# Mutational analysis of a nanobody designed against a SmpA/OmlA domain lipoprotein

The target was a SmpA/OmlA domain-containing lipoprotein from *Cochleicola gelatinilyticus*: MFRMKKIPLIYLLFVFLSSCNTTPEDNALSTIEFDSETWKQFDGDTYPFRETMYENILYNDSIRALSKNEIISLLGQPNRTNEDFLYYLIAEKKLGFWVLHTKTLVFKFNDTQKIEWIKIHE

The starting binder was a nanobody (VHH): QVQLQESGGGLVQPGGSLRLSCAASGSISSIFYMGWYRQPPGKQREWVATILDTGRPLYADSVKGRFAISRDNAKNTVYLQMNDLKPEDTAVYYCNALSFTGTSWGQGTQVTVSS

Predicted complex (target, then binder):
């Protein structure tokens, strides 16, 4: 839940009136705020917290304005990179040694090092 | 954690100017960026401007050329200079900070642009 919607009576009243037009789902996929240290944690096999955080990256306009190097500074080294792409592994599903499914956060950069798009690849 | 306190909002006529301030305290050494979002009446919150710990400013297209974000490292304060204000700039303005240990939001300050 957004703290800002509980700010001073004037702002709270204003937000309250506008909520007649908005009924956001509080039980969406991820409600955990982004945390760079937690994002980077690796247990020797997986990144246990990335699935709880990637939506806060995907939909964050401030992050979308960052350059390639600034993304790397924030998220750490990508798991894979090609030319104008950064790939961050979110999750894997395995059966023994076989990787059955992967979920990857993908950044595409244009010729001026600005983000062209961010997508989930599964 | 990081605590944020906004100030500087108010009532101003179209074409006028205001400067918003956001003072940061707490675990401020880990801040990656600070910035401003706004929520216009009856609308969703929208990004306005961000300043990185490197000092690099970033702006939404709707405010480029009219707004300027800056920081004073000695005071741990970020400023939003808002010039040539228009009625559509009316909103509650929220300061935010992204640190390596999480995101923090201020309580907001009202800006009203009306003749």
């Amino acid at each position: 839940m957004f703290r800002m919607k509980k700010i001073p009576l004037i702002y709270l009243l204003f937000v309250f009136l506008s909520s007649c037009n908005t009924t956001p789902e509080d039980n969406a996929l991820s409600t955990i705020e982004f945390d760079s240290e937690t994002w980077k944690q690796f247990d020797g096999d997986t990144y246990p917290f990335r699935e709880t955080m990637y939506e806060n990256i995907l939909y964050n306009d401030s992050i979308r304005a960052l350059s390639k190097n600034e993304i790397i500074s924030l998220l750490g080294q990508p798991n894979r990179t090609n030319e104008d792409f950064l790939y961050y592994l979110i999750a894997e599903k395995k059966l023994g040694f076989w990787v059955l499914h992967t979920k990857t956060l993908v950044f595409k950069f244009n010729d001026t090092q600005k983000i062209e798009w961010i997508k989930i690849h599964e | 954690q990081v605590q944020l306190q906004e100030s500087g909002g108010g009532l101003v006529q179209p074409g006028g100017s205001l400067r918003l301030s956001c003072a940061a305290s707490g675990s401020i050494s880990s801040i990656f960026y600070m910035g401003w979002y706004r929520q216009p009446p009856g609308k969703q919150r929208e990004w306005v401007a961000t300043i990185l710990d490197t000092g690099r400013p970033l702006y939404a297209d709707s405010v480029k050329g009219r707004f300027a974000i800056s920081r004073d490292n000695a005071k741990n304060t970020v400023y939003l200079q808002m010039n040539d204000l228009k009625p559509e700039d009316t909103a509650v303005y929220y300061c935010n900070a992204l640190s390596f240990t999480g995101t923090s939001w201020g309580q907001g300050t009202q800006v009203t642009v009306s003749s």

The site on the target comprised helical residues, including Ser36, Glu37, Ser62, Ala65, Glu70, Ser73 and Leu74, and loop residues such as Phe34, Asn60 and Leu66. The nanobody met it with all three complementarity-determining regions (CDRs) and part of its framework. Both chains are numbered sequentially, without an antibody numbering scheme.

All structures were modelled, and the effects on binding are estimates that no experiment has tested. Each candidate was made by mutating the best nanobody so far, the working design, and was compared with it.

## F32N

The binder's Phe32, in CDR1, packed against target Leu66, Ser73 and Leu74. Replacing it with asparagine was computed to be highly unfavorable, and no reliable binding pose emerged. A small amide probably could not replace a ring on this largely nonpolar patch. The starting design was retained.

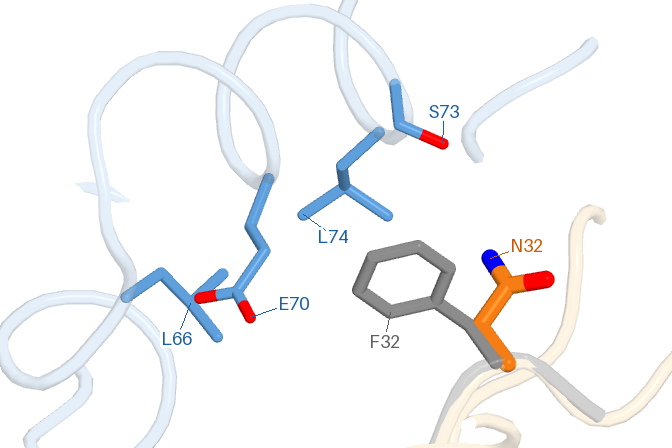
F32N overlaid on the earlier pose, with the old side chain gray, the new one orange, and target Leu66, Glu70, Ser73 and Leu74 blue. These views use one predicted model apiece and draw its polar contacts as dashes; the description keeps to bonds found in a majority of the models.

## F32L, L52Y and R56K

This candidate changed Phe32 again, along with two binder residues in CDR2: Leu52, which lay against target Leu66 and Glu70, and Arg56, which formed a salt bridge with that glutamate. The modelled interaction became much weaker, with no dependable placement. Although hydrophobicity at 32 and charge at 56 were preserved, the altered shapes may have fitted poorly.

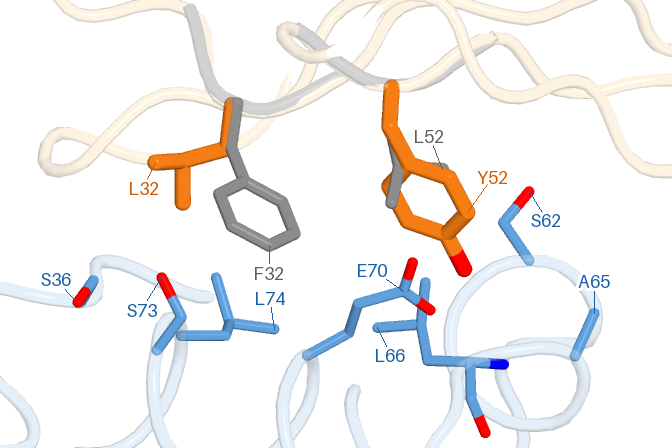
L52Y and F32L on the earlier pose, near target Leu66, Glu70 and Leu74.

## T50Q, L98M and G102D

The binder's Thr50, in CDR2, hydrogen-bonded to target Ser62. In CDR3, Leu98 packed on target Phe34 and Leu74, while Gly102 grazed Phe34 and Asp35. Together the mutations strengthened the modelled interaction, and this candidate became the working design.

Gln50 kept the contacts with target Ser62 and added a hydrogen bond to its backbone, Met98 packed on Phe34 alone, and Asp102 only brushed Phe34. The pose shifted, bringing binder Phe32 against target Glu70 but breaking the hydrogen bonds from binder Tyr33 and Trp47 to target Asn60 and Ser62, respectively. Glutamine's longer reach plausibly helped, although its contribution was not isolated.

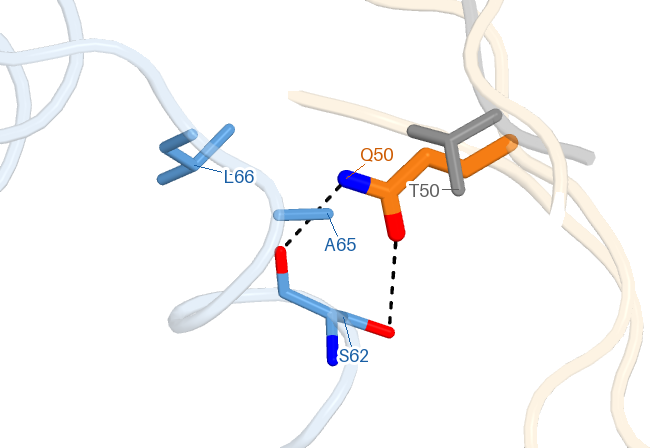
T50Q beside target Ser62, Ala65 and Leu66.

## F32Y, Q50H and T103M

These mutations altered the binder's Phe32 on the leucine patch, Gln50 at target Ser62, and Thr103, a CDR3 residue now hydrogen-bonded to the backbone of target Phe34. The combination was computed to be very unfavorable and gave no credible complex. Histidine may have been unable to reproduce glutamine's hydrogen bonds, but either other mutation could have been responsible.

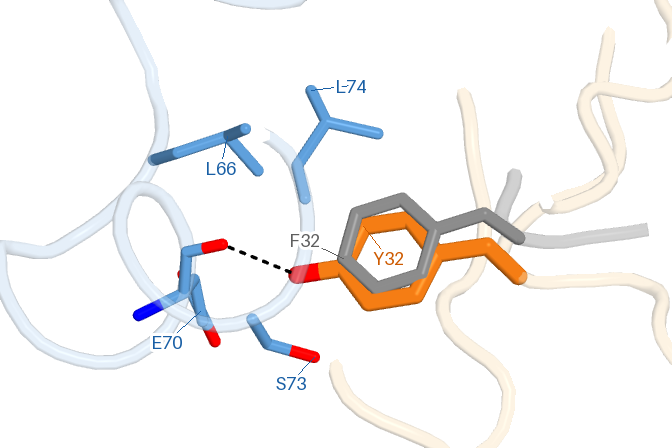
F32Y with target Leu66, Glu70, Ser73 and Leu74.

## F32Y, Y33L and L58F

Here F32Y accompanied changes to binder Tyr33 (CDR1), which packed on target Ser62, and Leu58 (CDR2), which rested on target Ala65. The modelled interaction weakened sharply, leaving the pose uncertain. Redistributing aromatic bulk across three contacts may have spoiled the fit.

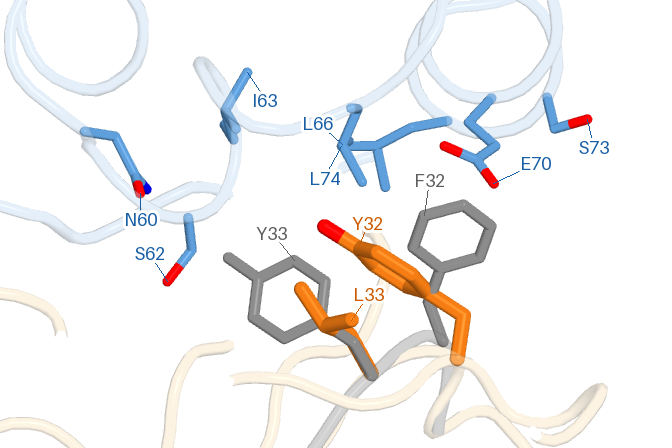
F32Y and Y33L on the earlier pose, near target Ser62, Leu66 and Leu74.

## Y33D, L52M and T101S

The binder's Tyr33 and Leu52 covered target Ser62, Leu66 and Glu70, whereas Thr101 in CDR3 scarcely reached Asp35 and Glu37. Changing all three proved strongly unfavorable in the calculation, and no convincing pose was found. Aspartate at 33 was a plausible cause, since it exchanged a ring for negative charge facing an already acidic site.

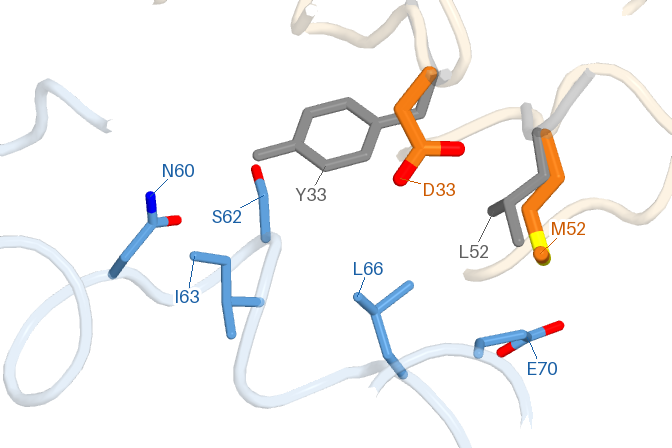
Y33D and L52M on the earlier pose, near target Ser62, Leu66 and Glu70.

## L52Y, N96D and F100L

Alongside Leu52, this candidate mutated two binder residues in CDR3. Asn96 lightly touched target Ser62, and Phe100 packed on Ser36 and Leu74 while making backbone-to-backbone hydrogen bonds with Ser36 and Glu37. A far weaker modelled interaction resulted, without a trustworthy pose. Leucine could in principle keep those bonds, so altered packing or the new charge seemed likelier explanations.

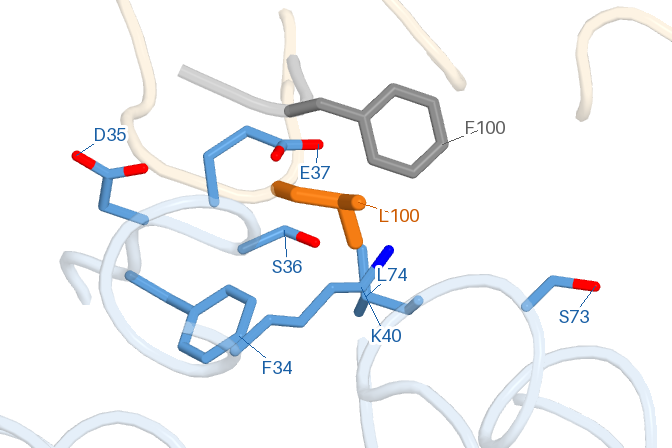
F100L on the earlier pose, near target Ser36, Glu37 and Leu74.

## F32Y, L58K and T101E

F32Y was next combined with charges at binder Leu58, over target Ala65, and Thr101, at the edge of target Asp35 and Glu37. The computed effect was severely unfavorable, and the binding mode was unresolved. Glutamate may have been repelled by its acidic neighbors, although the recurring tyrosine was also suspect.

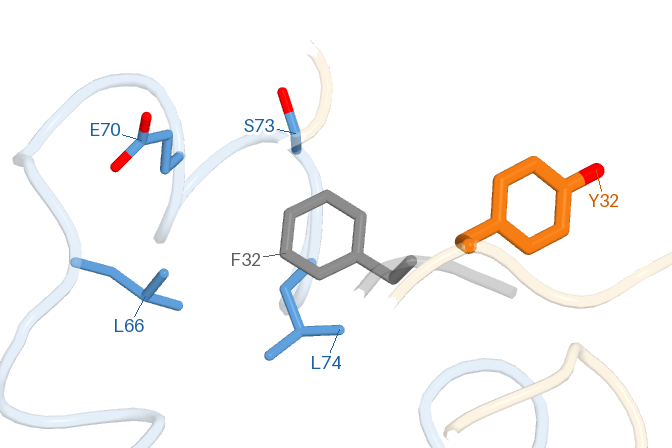
F32Y on the earlier pose, near target Leu66, Ser73 and Leu74.

## F32I, L52H and T101K

The binder's Phe32 and Leu52, which shared target Leu66 and Glu70, were mutated together with the peripheral Thr101. The modelled interaction was greatly weakened, and the nanobody could not be placed with confidence. Any attraction between lysine and target Asp35 or Glu37 apparently failed to offset the changes over Leu66.

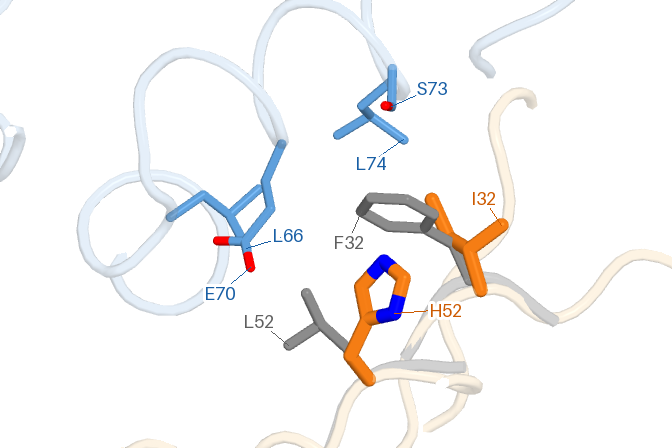
F32I and L52H on the earlier pose, near target Leu66, Glu70 and Leu74.

## L58R

Only the binder's Leu58, packed on target Ala65, was changed. Arginine was computed to be highly unfavorable and yielded no reliable pose. The contact with alanine's methyl group may leave little room for a large side chain, consistent with the candidates carrying phenylalanine or lysine here. Nearby target Lys114 might also discourage positive charge.

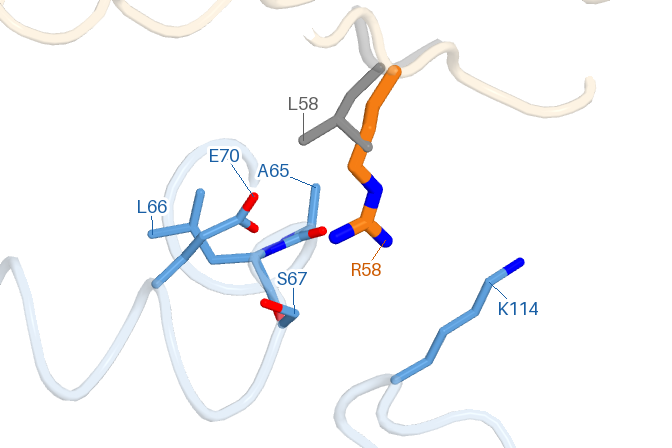
L58R on the earlier pose, near target Ala65, Leu66 and Lys114.

## T103N

The binder's Thr103, hydrogen-bonded to the backbone of target Phe34, became asparagine. The modelled interaction grew stronger, and the mutation was carried forward. Asn103 only skimmed target Phe34, however, and binder Phe100 lost its backbone bond to target Ser36. The contacts therefore did not explain the gain.

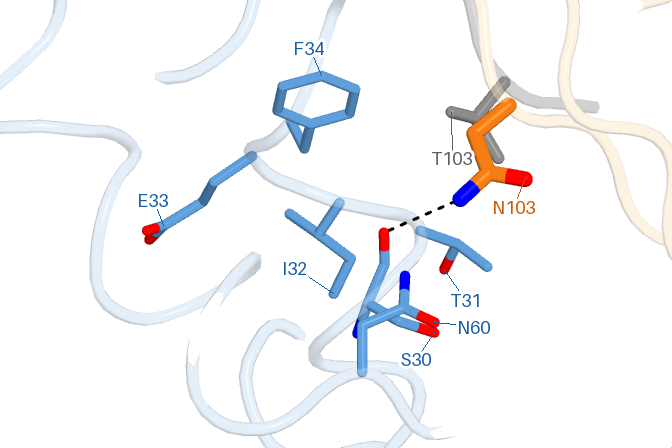
T103N beside target Ile32, Glu33 and Phe34.

## R56Y, N96T and M98D

This set replaced the binder's Arg56, salt-bridged to target Glu70, Asn96, marginally touching Ser62, and Met98, packed on Phe34. It was computed to be deeply unfavorable, with no well-defined complex. Removing an ion pair while putting a carboxylate against an aromatic ring offered two likely causes.

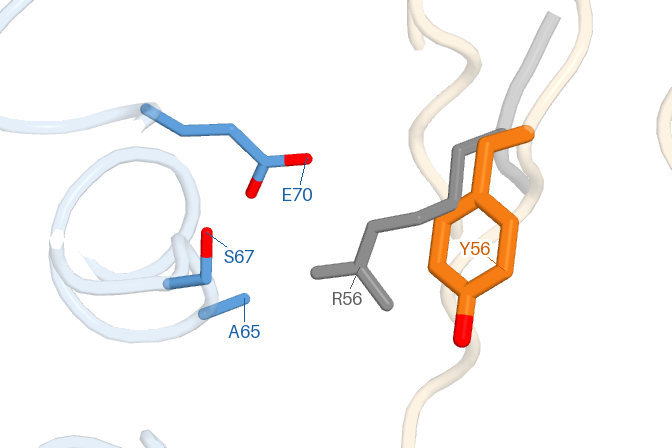
R56Y on the earlier pose, near target Ala65, Ser67 and Glu70.

## Y33T, L52F and F100E

The binder's Tyr33 lay on target Ser62, Leu52 on Leu66 and Glu70, and Phe100 on Ser36 and Leu74, with a backbone bond to Glu37. Mutating them together made the modelled interaction far weaker and the pose unreliable. Among several possible causes, Glu100 would have brought like charge close to target Glu37.

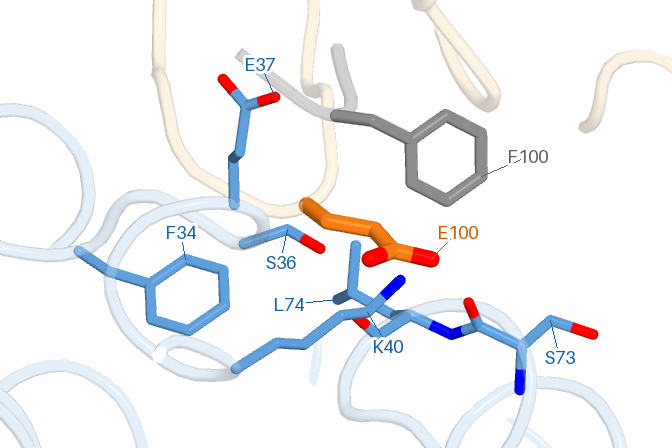
F100E on the earlier pose, near target Ser36, Glu37 and Leu74.

## L52S, R56K and D102L

Both CDR2 contacts with target Glu70, binder Leu52 and Arg56, were changed along with Asp102, which now brushed target Asp35. The computed result was very unfavorable, and no orientation was well supported. Serine probably left target Leu66 poorly covered, and lysine may have substituted imperfectly for arginine. The working design stayed as it was.

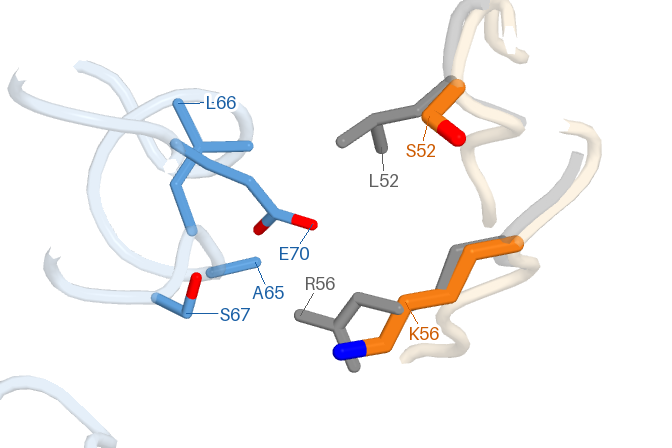
R56K and L52S on the earlier pose, near target Leu66 and Glu70.

## P57E, L58V and F100M

The binder's Pro57, in CDR2, had no persistent target contact, Leu58 packed on target Ala65, and Phe100 met Ser36, Glu37 and Leu74. This combination was computed to be favorable and became the working design.

Glu57 likewise made no lasting contact, and Val58 only grazed target Ala65. Met100 gave up target Leu74 but still packed on Ser36 and made backbone bonds to both Ser36 and Glu37. In the shifted pose, binder Arg56 gained a hydrogen bond to the backbone of target Ala65. A smaller residue at 58 and a flexible one at 100 may have let the backbones settle better, though no mutation could be credited individually.

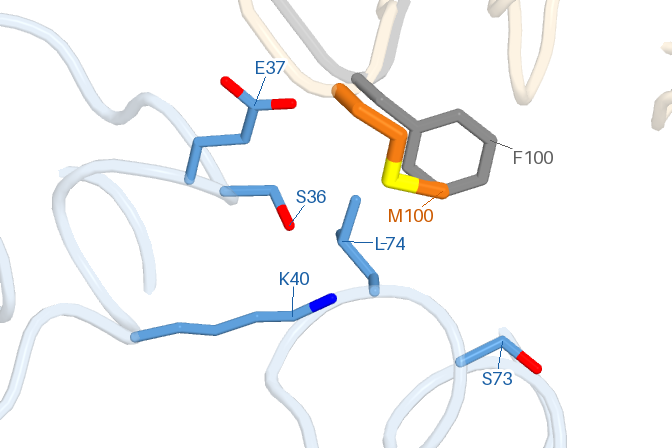
F100M beside target Ser36, Glu37 and Leu74.

## S104G

The binder's Ser104, in CDR3, made no sustained contact with the target. Its replacement by glycine left the modelled interaction essentially unchanged and was not adopted. The pose moved, but Gly104 also lacked a steady partner, which probably explained the tolerance.

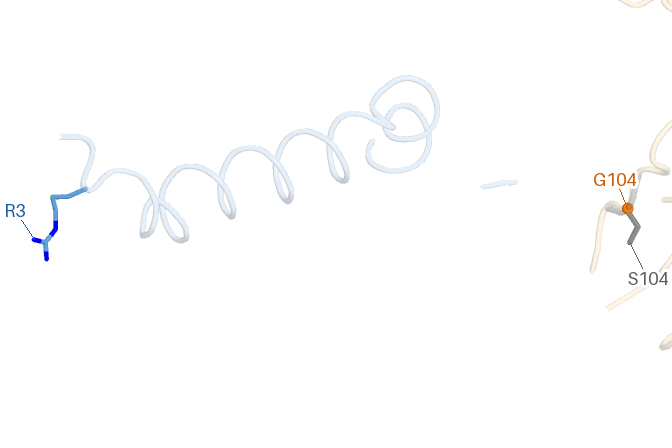
S104G shown with target Arg3.

## S27G, Y33V and S104D

Neither Ser27 (CDR1) nor Ser104 of the binder steadily engaged the target, whereas Tyr33 now packed on target Ser62 and Leu66. The three mutations weakened the modelled interaction and were set aside.

Val33 barely reached target Ser62, and the other two positions remained uninvolved. As the pose shifted, binder Tyr37 lost a hydrogen bond to target Ser62, and Met98 its packing on target Phe34. Loss of the ring was the likeliest cause, although it was not tested alone.

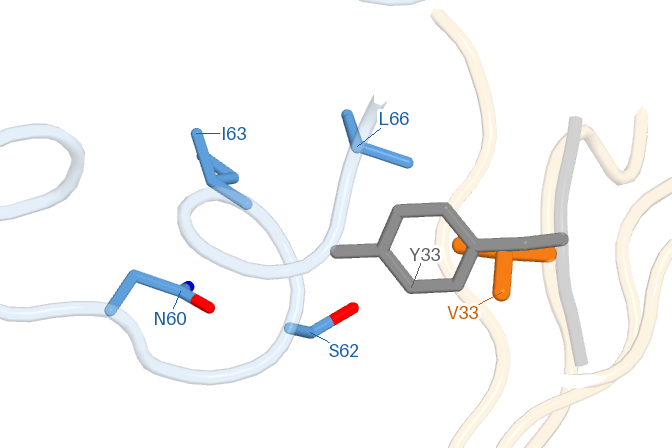
Y33V beside target Asn60, Ser62 and Leu66.

## Q50S

Serine replaced the binder's Gln50, which packed on target Ser62 and hydrogen-bonded to both its side chain and backbone. The modelled interaction became much weaker, so glutamine was kept. Ser50 hardly touched target Ser62, and although binder Trp47 regained a hydrogen bond to that residue in the shifted pose, this did not compensate. Serine was presumably too short to reach its partner.

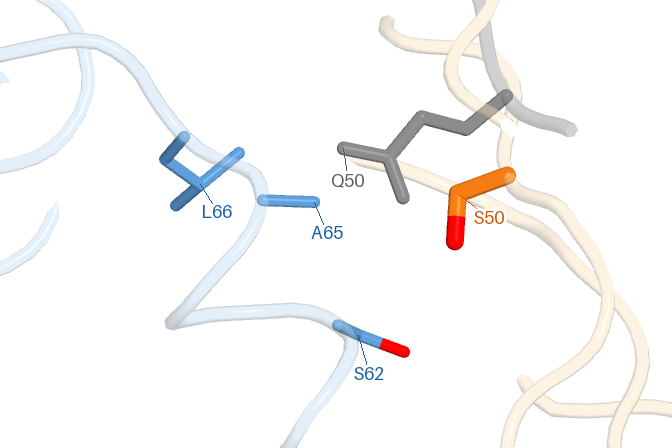
Q50S beside target Ser62, Ala65 and Leu66.

## T101Q

The binder's Thr101, by now packed against target Glu37, was mutated to glutamine. The computed effect was about neutral, and threonine was retained. Gln101 kept the packing and added a hydrogen bond to target Glu37 as the pose shifted. At the rim of the interface, such a bond may offer little advantage over one to water.

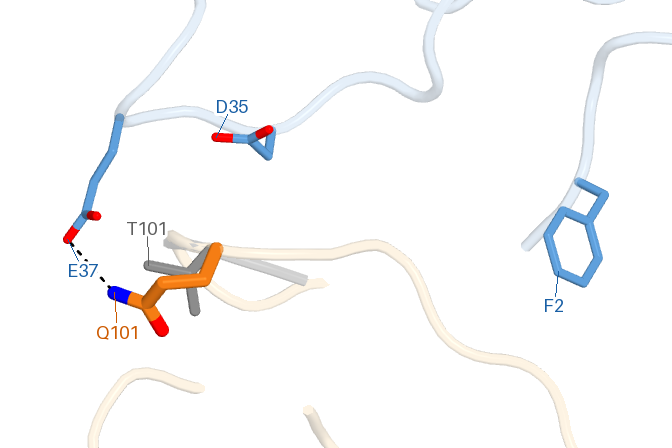
T101Q beside target Phe2, Asp35 and Glu37.

## The final design and the requirements of the site

The best design overall carried T50Q, P57E, L58V, L98M, F100M, G102D and T103N. Its modelled interaction was far stronger than that of the starting nanobody, and its interface was predicted with confidence.

Final sequence: QVQLQESGGGLVQPGGSLRLSCAASGSISSIFYMGWYRQPPGKQREWVAQILDTGREVYADSVKGRFAISRDNAKNTVYLQMNDLKPEDTAVYYCNAMSMTDNSWGQGTQVTVSS

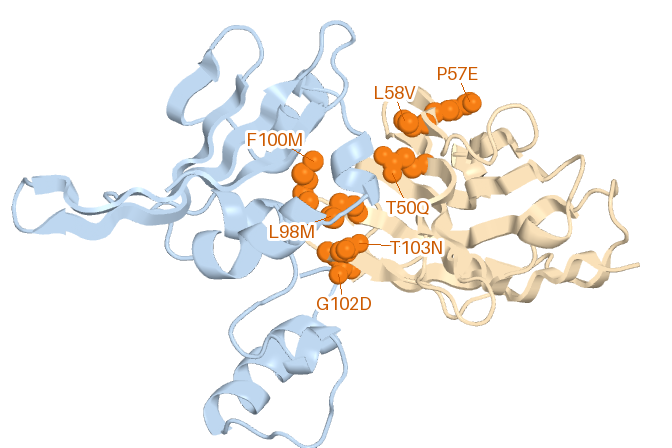
The final complex, with the target pale blue, the binder pale orange and side chains differing from the start shown as orange spheres.

The predictions favored nonpolar cover over target Leu66 and Leu74, supplied by binder Phe32, with Tyr33 and Leu52 adding to it at Leu66. At target Ser62 they favored a polar side chain with sufficient reach, Gln50, supported by framework Tyr37. Binder Arg56 paired with target Glu70 and bonded to the backbone of Ala65, while framework Trp47 packed on target Asp61 and Ala65. In CDR3, flexible, nonpolar methionines were accommodated at 98, against target Phe34, and at 100, whose backbone paired with target Ser36 and Glu37. Asparagine was preferred to threonine at 103, for reasons that remained unclear.

Single mutations argued against a small polar residue at binder position 32, serine at 50 and arginine at 58. Less directly, the combined mutations counted against replacing Tyr33, Leu52 or Arg56, and against acidic side chains at 98 or 100. One possible liability remained untested: binder Lys64 lay close to the like charge of target Lys114.